Scientist: The binder covers a surface of helix, strand and loop on UPF0102 protein ET33_20190, from Paenibacillaceae.

The target sequence is: MEERCPMKETRLSRKELGALGEVAAADHLQEQGLKLRARNWRCRTGEIDLIAEDHEILVFIEVRTRSIGGTFGTPQESVNARKQRQVMETAQVYMHMQRLQDKQVRFDVISIQTDPTGAVQELEYIRNAF

The starting minibinder, our first lead, is: MKKKTKKEKLKEIKRKLKDNKENFEAMLPFYSYQIIYLIEKGNEKALKRKIEQFLEKFEKYQKKYEKLLEELKKV

The predicted pose of the binder on its target:
Amino acid sequence: MEERCPMKETRLSRKELGALGEVAAADHLQEQGLKLRARNWRCRTGEIDLIAEDHEILVFIEVRTRSIGGTFGTPQESVNARKQRQVMETAQVYMHMQRLQDKQVRFDVISIQTDPTGAVQELEYIRNAF
Amino acid sequence: MKKKTKKEKLKEIKRKLKDNKENFEAMLPFYSYQIIYLIEKGNEKALKRKIEQFLEKFEKYQKKYEKLLEELKKV
Repeated sequence: MEERCPMKETRLSRKELGALGEVAAADHLQEQGLKLRARNWRCRTGEIDLIAEDHEILVFIEVRTRSIGGTFGTPQESVNARKQRQVMETAQVYMHMQRLQDKQVRFDVISIQTDPTGAVQELEYIRNAF
Repeated sequence: MKKKTKKEKLKEIKRKLKDNKENFEAMLPFYSYQIIYLIEKGNEKALKRKIEQFLEKFEKYQKKYEKLLEELKKV
């Protein structure tokens, strides 16, 4: 790997913003007292961005990252139906493989807005989002 | 803040109704299979909690329909 290349005031790609948002979301969950179980857990039905424990509750978290500059938008209170279906199907596979079917579950959303350089401007944690 | 036209409000309500329907349908097998599993295992404490959680979700989606239908009446 090359010498360090300090992050400049450059515009991040959508993929880079997404990864930064997932890191910020993971940090926020830990600040809220949740214990992380997995990041970017994937199976054939799809992917779950973060999986955590909130005491005895198994929590599946969808992370939504957007840069500032969009139009007046709808709050990120709900995940679209296709994504919700994918997350729930994938969570069921996770719970089966981990033998966690007796756990209470929760599906949360973390919505993050950044500037184009990736600086977090707003973070909203919506518990029990779906 | 931009004002929405009637056509834009109807399109938004239609989208939200479809999303709520599909989200509700995705939720049913998730909880139903876990409840059946817990019945078979005889874990009464976990079963009671899962039933309560399922009923809470059912009420959430029902309230969303009611809210959207009330909005539709006003358009």

Colleague: Its first helix lies against a largely hydrophobic patch, while its second hydrogen-bonds to the target's backbone. Residues we name from 77 upward are the target's, and lower numbers are the binder's. All structures and outcomes are computed, not measured, and may be mistaken.

Scientist: Take glycine in place of Asp19, tyrosine in place of Glu56 and alanine in place of Lys64. Only Asp19 reaches the target, grazing Ala81. Is predicted binding stronger or weaker?

Colleague: Weaker, with no reliable placement of the binder. Glycine may loosen the first helix, though its effect isn't isolated.

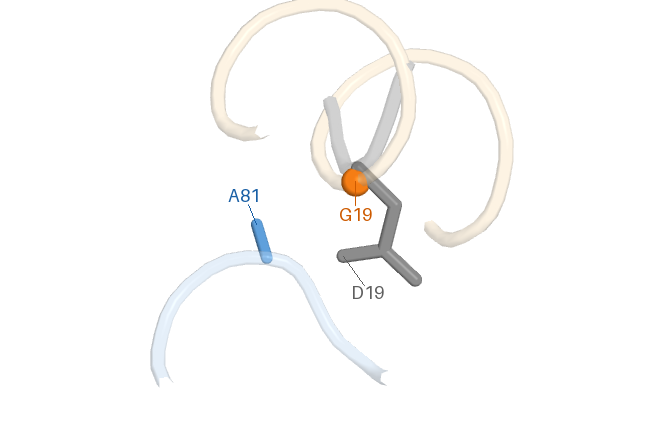
Glycine in place of Asp19 near Ala81, overlaid on the earlier pose, with the old side chain gray, the new residue orange and the target blue. These views use one predicted model apiece and draw its polar contacts as dashes; only those that persist from model to model count as bonds in the text.

Scientist: Consider leucine in place of Phe30 and methionine in place of Lys50. Phe30 nestles among Met88, Ala91, Gln92, Met95, Val105 and Phe107; Lys50 hydrogen-bonds to Lys103's backbone. Is modelled binding up, down or flat?

Colleague: Down, and the pose is uncertain. Methionine cannot donate lysine's hydrogen bond, which may contribute.

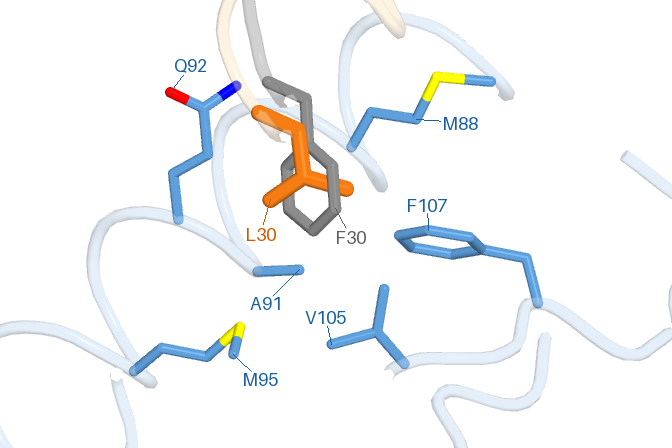
Leucine in place of Phe30, among Met88, Met95 and Phe107.

Scientist: How would arginine in place of Lys16, lysine in place of Pro29 and leucine in place of Gln34 fare? Lys16 has no lasting contact, Pro29 brushes Gln92, and Gln34 rests against Met95.

Colleague: Far better, by prediction, so this becomes the current lead. Leu34 meets Met95 and Gln101, while Arg16 skims Glu77 and Lys29 skims Gln92. Arg15 and Asp19 gain hydrogen bonds to Ser78, and Glu22 meets Arg85, though the second helix loses some packing. Leucine may suit the greasy Met95, and removing proline may steady the helix.

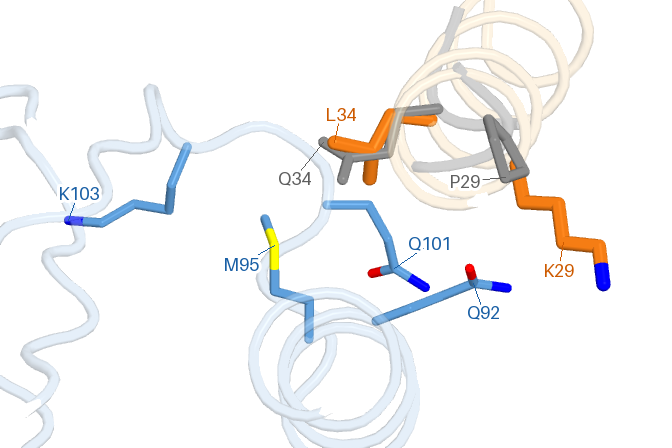
Leucine in place of Gln34 and lysine in place of Pro29, near Gln92, Met95 and Gln101.

Scientist: Classify lysine in place of Arg15 with arginine in place of Lys50. Arg15 salt-bridges Glu77 and bonds to Ser78; Lys50 holds Lys103's backbone.

Colleague: Detrimental to predicted affinity. Arg50 keeps its bond, but Lys15 disengages, Asp19 loses its Ser78 bond and Glu22 leaves Arg85. The cost probably lies along the first helix.

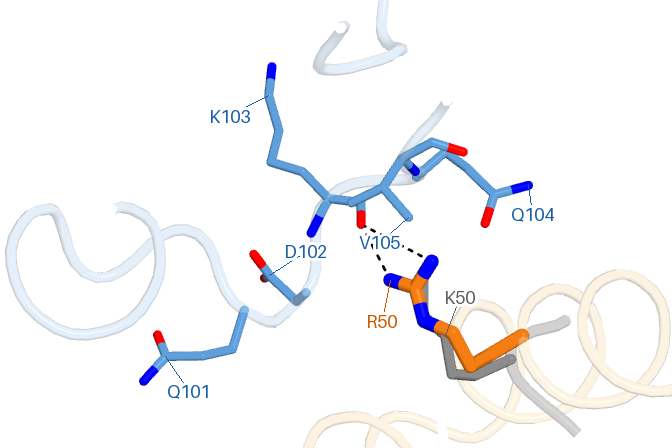
Arginine in place of Lys50, beside Lys103.

Scientist: Which way does affinity shift with threonine in place of Arg15, isoleucine in place of Leu38 and asparagine in place of Arg49? Arg15 holds Glu77 and Ser78, Leu38 leans on Asp102, and Arg49 grazes Asp102 and Gln104.

Colleague: Neither way appreciably, in the prediction, so the lead stays. All three replacements make only glancing contacts, suggesting that Arg15's salt bridge is not indispensable.

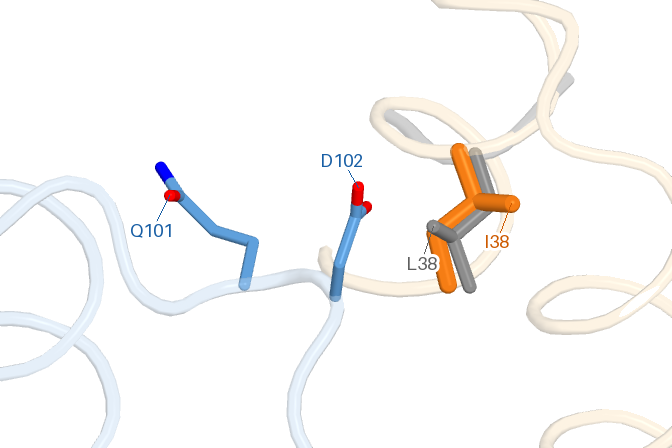
Isoleucine in place of Leu38, near Gln101 and Asp102.

Scientist: At those same Glu77, Ser78 and Asp102 contacts, try asparagine in place of Arg15 and lysine in place of Leu38. Stronger or weaker?

Colleague: Weaker, as modelled. Lys38 salt-bridges Asp102 and bonds to Gln101's backbone, but Asn15 sits free, Met27 leaves Met88 and Gln53 loses its Val105 backbone bond. The losses apparently outweigh the gains.

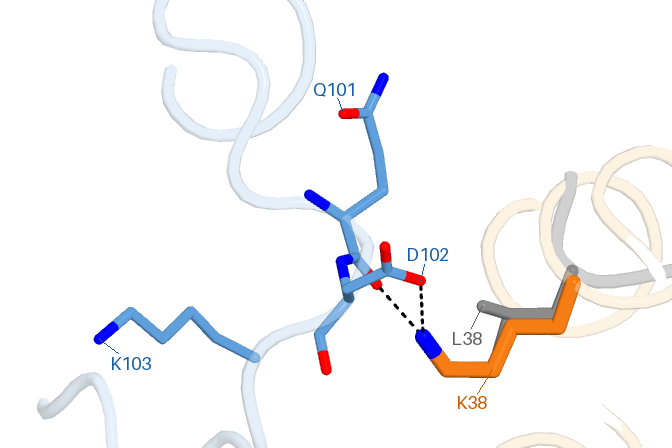
Lysine in place of Leu38, near Gln101 and Asp102.

Scientist: Now methionine in place of Tyr31, tryptophan in place of Leu34 and asparagine in place of Lys60. Tyr31 brushes Met88 and Val105, Leu34 meets Met95 and Gln101, and Lys60 grazes Asn128. Up, down or flat?

Colleague: Predicted binding is far down, without a dependable pose. Tryptophan may be too bulky here.

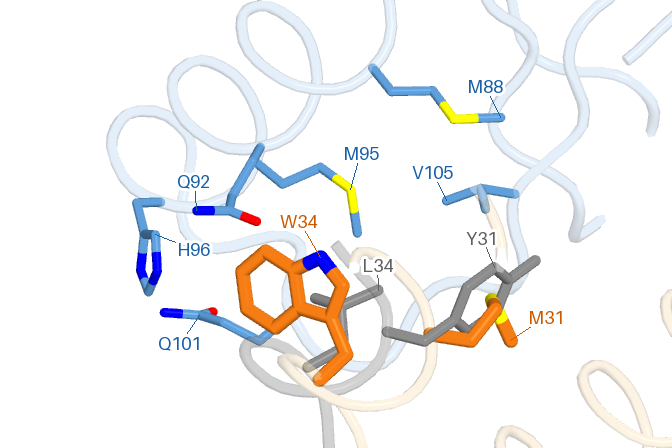
Tryptophan in place of Leu34 and methionine in place of Tyr31, near Met88, Met95 and Gln101.

Scientist: How would a design fare with aspartate in place of Glu22, which salt-bridges Arg85, and valine in place of Leu34, against Met95 and Gln101?

Colleague: It is predicted to do far worse than the current lead, and its placement is unclear. Both shorter side chains may fall short of their partners.

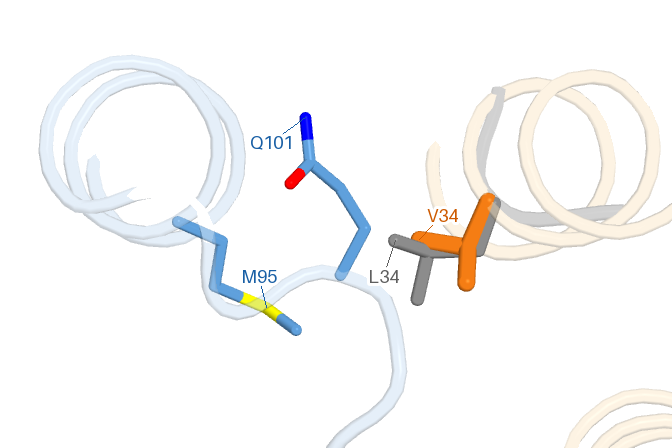
Valine in place of Leu34, beside Met95 and Gln101.

Scientist: Classify tryptophan in place of Arg15, valine in place of Tyr31 and serine in place of Arg49. Arg15 holds Glu77 and Ser78; Tyr31 skims Met88 and Val105, and Arg49 skims Asp102 and Gln104.

Colleague: Strongly detrimental, by prediction. Trp15 only brushes Ser78, Val31 loses contact, and Asn23 and Gln53 lose bonds to the target's backbone. New polar contacts, including Ser49 with Gln104, apparently cannot compensate.

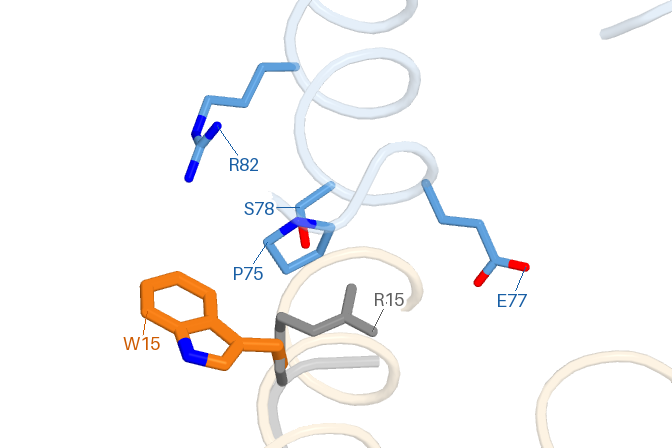
Tryptophan in place of Arg15, near Glu77 and Ser78.

Scientist: Predict the direction for glutamate in place of Arg15, tyrosine in place of Asn43 and threonine in place of Lys60. Arg15 pairs with Glu77, the loop residue Asn43 grazes Asp102, and Lys60 grazes Asn128.

Colleague: Downward; affinity is expected to drop. Tyr43 settles against Asp102, but the other two disengage. Glu77 may repel Glu15.

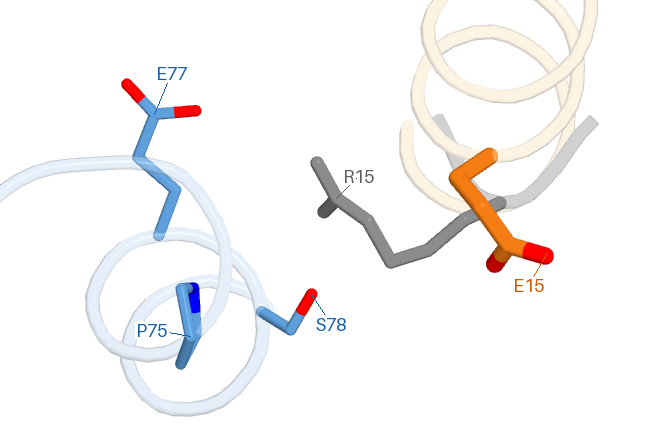
Glutamate in place of Arg15, near Glu77 and Ser78.

Scientist: Stronger or weaker with isoleucine in place of Met27, which lies against Met88, and methionine in place of Asn43, which brushes Asp102?

Colleague: Weaker, as computed. Both contacts persist, but Arg15 and Asp19 lose their Ser78 bonds, and Asn23 its Ala81 bond. Branched isoleucine might shift the helix.

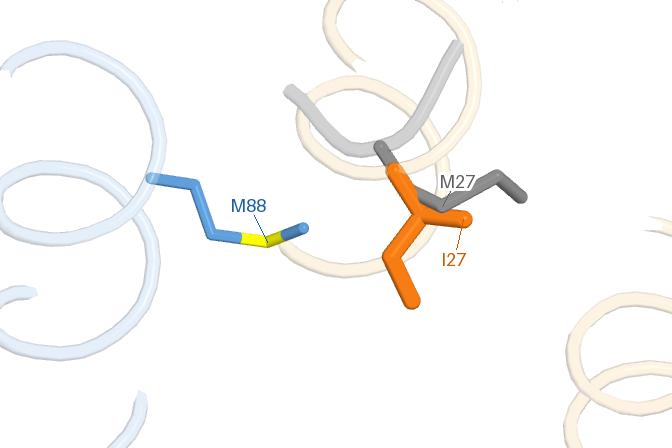
Isoleucine in place of Met27, beside Met88.

Scientist: Take tryptophan in place of Asn23, serine in place of Lys50 and histidine in place of Lys57. Asn23 hydrogen-bonds to Ala81 and Arg85, Lys50 to Lys103, and Lys57 to Asn128 and Phe130. Up, down or flat?

Colleague: Sharply down, in the prediction. Trp23 lies against Gln84, Ser50 has no stable partner and His57 merely skims Phe130. Losing hydrogen bonds on both helices is the likely cause.

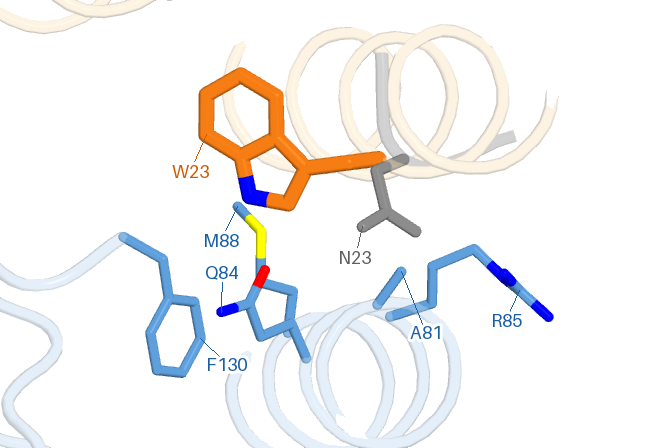
Tryptophan in place of Asn23, near Ala81, Gln84 and Arg85.

Scientist: How would asparagine in place of Leu38 and tyrosine in place of Lys50 fare? The originals contact Asp102 and Lys103, respectively.

Colleague: They are predicted to be on par with the current lead, which stays. Both bond to Gln101's backbone, and Tyr50 keeps the Lys103 bond while resting against Gln101 and Val105. The contacts don't explain why nothing improves.

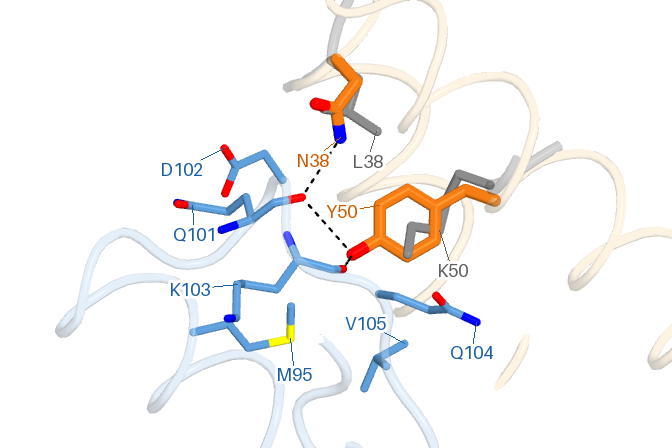
Tyrosine in place of Lys50 and asparagine in place of Leu38, near Gln101, Lys103 and Val105.

Scientist: Classify histidine in place of Phe30, in the hydrophobic patch, with alanine in place of Lys50, the partner of Lys103.

Colleague: Strongly detrimental to modelled affinity, with no trustworthy pose. Histidine may be too polar for the patch, and alanine's side chain cannot hydrogen-bond.

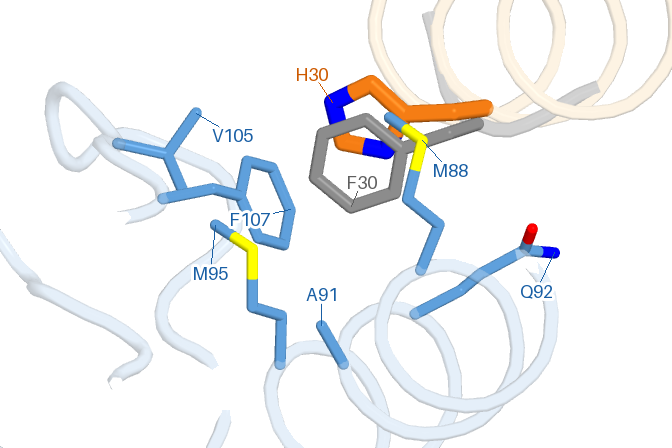
Histidine in place of Phe30, overlaid on the earlier pose among Met88, Met95 and Phe107.

Scientist: Which direction for threonine in place of Asn23, asparagine in place of Tyr33 and leucine in place of Lys57? Asn23 holds Ala81 and Arg85, and Lys57 holds Asn128 and Phe130. Tyr33 lies against Gln92 and bonds to His96 and Gln101.

Colleague: Expected affinity moves downward. Thr23 touches Ala81 and Gln84, Asn33 keeps only Gln92, and Leu57 disengages. All three positions lose their hydrogen bonds, which probably matters.

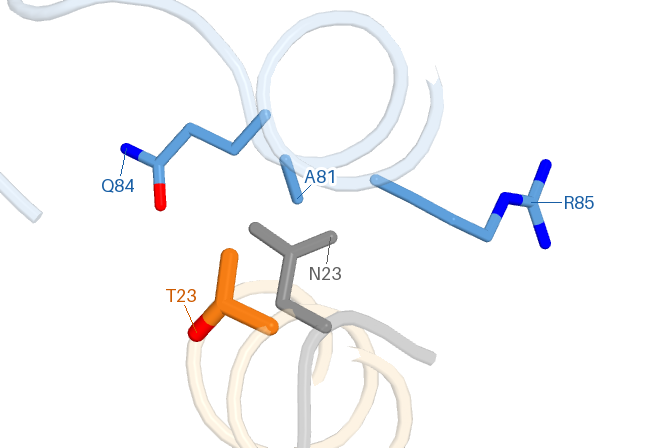
Threonine in place of Asn23, near Ala81, Gln84 and Arg85.

Scientist: Suppose valine goes in place of Arg15, Phe30 and Tyr33, at Glu77, the hydrophobic patch and His96, respectively. Stronger or weaker?

Colleague: Far weaker, by prediction, with the pose unresolved. Valine is short and a poor helix former, so both reach and shape may suffer.

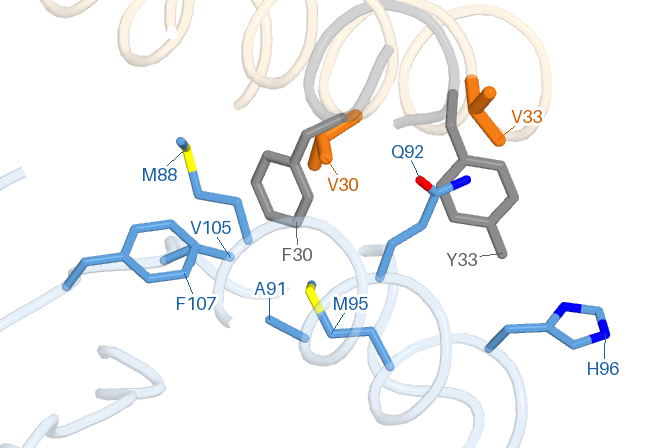
Valine in place of Phe30 and Tyr33, near Gln92, Met95, His96 and Phe107.

Scientist: Try leucine in place of Arg15, at Glu77 and Ser78, and histidine in place of Tyr33, at Gln92, His96 and Gln101. Up, down or flat?

Colleague: Computed binding is down. Leu15 only grazes Ser78. His33 bonds to Gln92 but seems too short to reach His96 and Gln101.

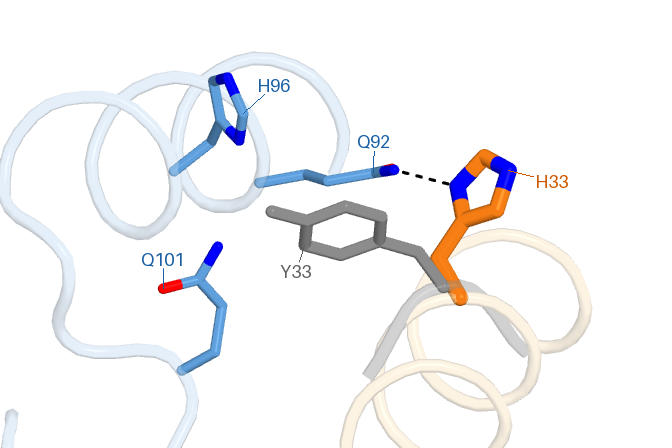
Histidine in place of Tyr33, near Gln92, His96 and Gln101.

Scientist: How would the binder fare with serine in place of Tyr37, which covers Gln101, and asparagine in place of Lys50, which bonds to Lys103?

Colleague: Far worse than the current lead, as modelled. Both contacts become faint, and bonds to Ser78 and Ala81 disappear too. Shortening these side chains may unseat the binder more widely.

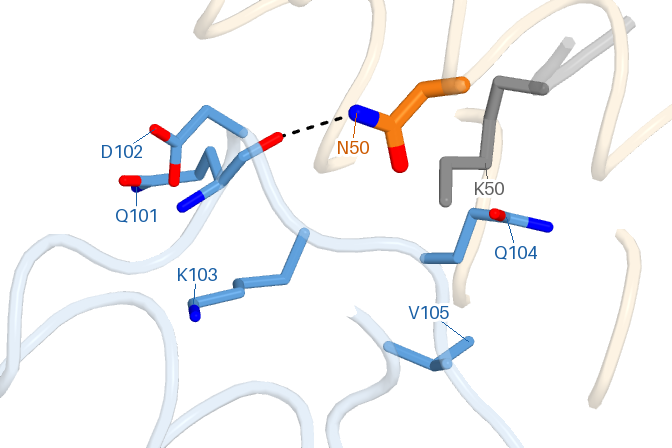
Asparagine in place of Lys50, near Gln101 and Lys103.

Scientist: Classify valine in place of Glu12 with leucine in place of Phe30. Glu12 sits near the similarly charged Glu77, and Phe30 fills the hydrophobic patch.

Colleague: Enhancing, by prediction, so this becomes the current lead. Val12 makes no lasting contact, and Leu30 meets Gln92 and Phe107. Arg16 gains a salt bridge to Glu77, and Ala26 takes over Met88 from Met27. Relief of charge repulsion is plausible, especially as Leu30 appeared earlier in a poorer design, but neither mutation is isolated.

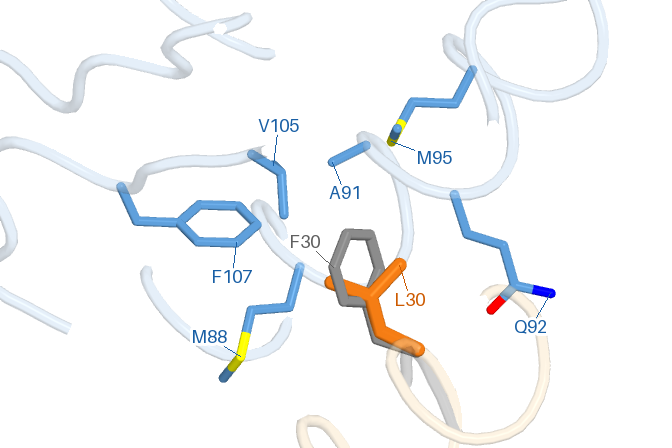
Leucine in place of Phe30, near Met88, Gln92 and Phe107.

Scientist: Which design is best overall?

Colleague: That one, predicted to bind far better than the start, with a confidently modelled interface. It carries Val12, Arg16, Lys29, Leu30 and Leu34.

Its sequence is: MKKKTKKEKLKVIKRRLKDNKENFEAMLKLYSYLIIYLIEKGNEKALKRKIEQFLEKFEKYQKKYEKLLEELKKV

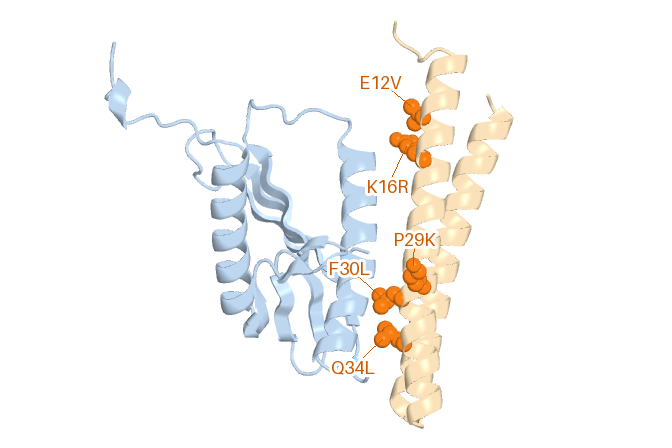
The final complex, with the target pale blue, the binder pale orange and the changed side chains as orange spheres.

Scientist: What does this target want from a binder?

Colleague: The predictions favor positive charge near Glu77, from Arg15 and Arg16, with no acid at position 12, although one design tolerates Thr15. Polar Asp19, Glu22 and Asn23 engage Ser78, Ala81 and Arg85. The center suits leucine or phenylalanine at 30 and leucine at 34, with Tyr33 reaching His96 and both Tyr33 and Tyr37 meeting Gln101. On the second helix, long hydrogen-bond donors at 50 and 57 reach the target's backbone.

They disfavor designs with short side chains at 33, 37 or 50, histidine or valine at 30, tryptophan or valine at 34, or bulk at 23. Because the mutations all come in groups, each preference remains an inference.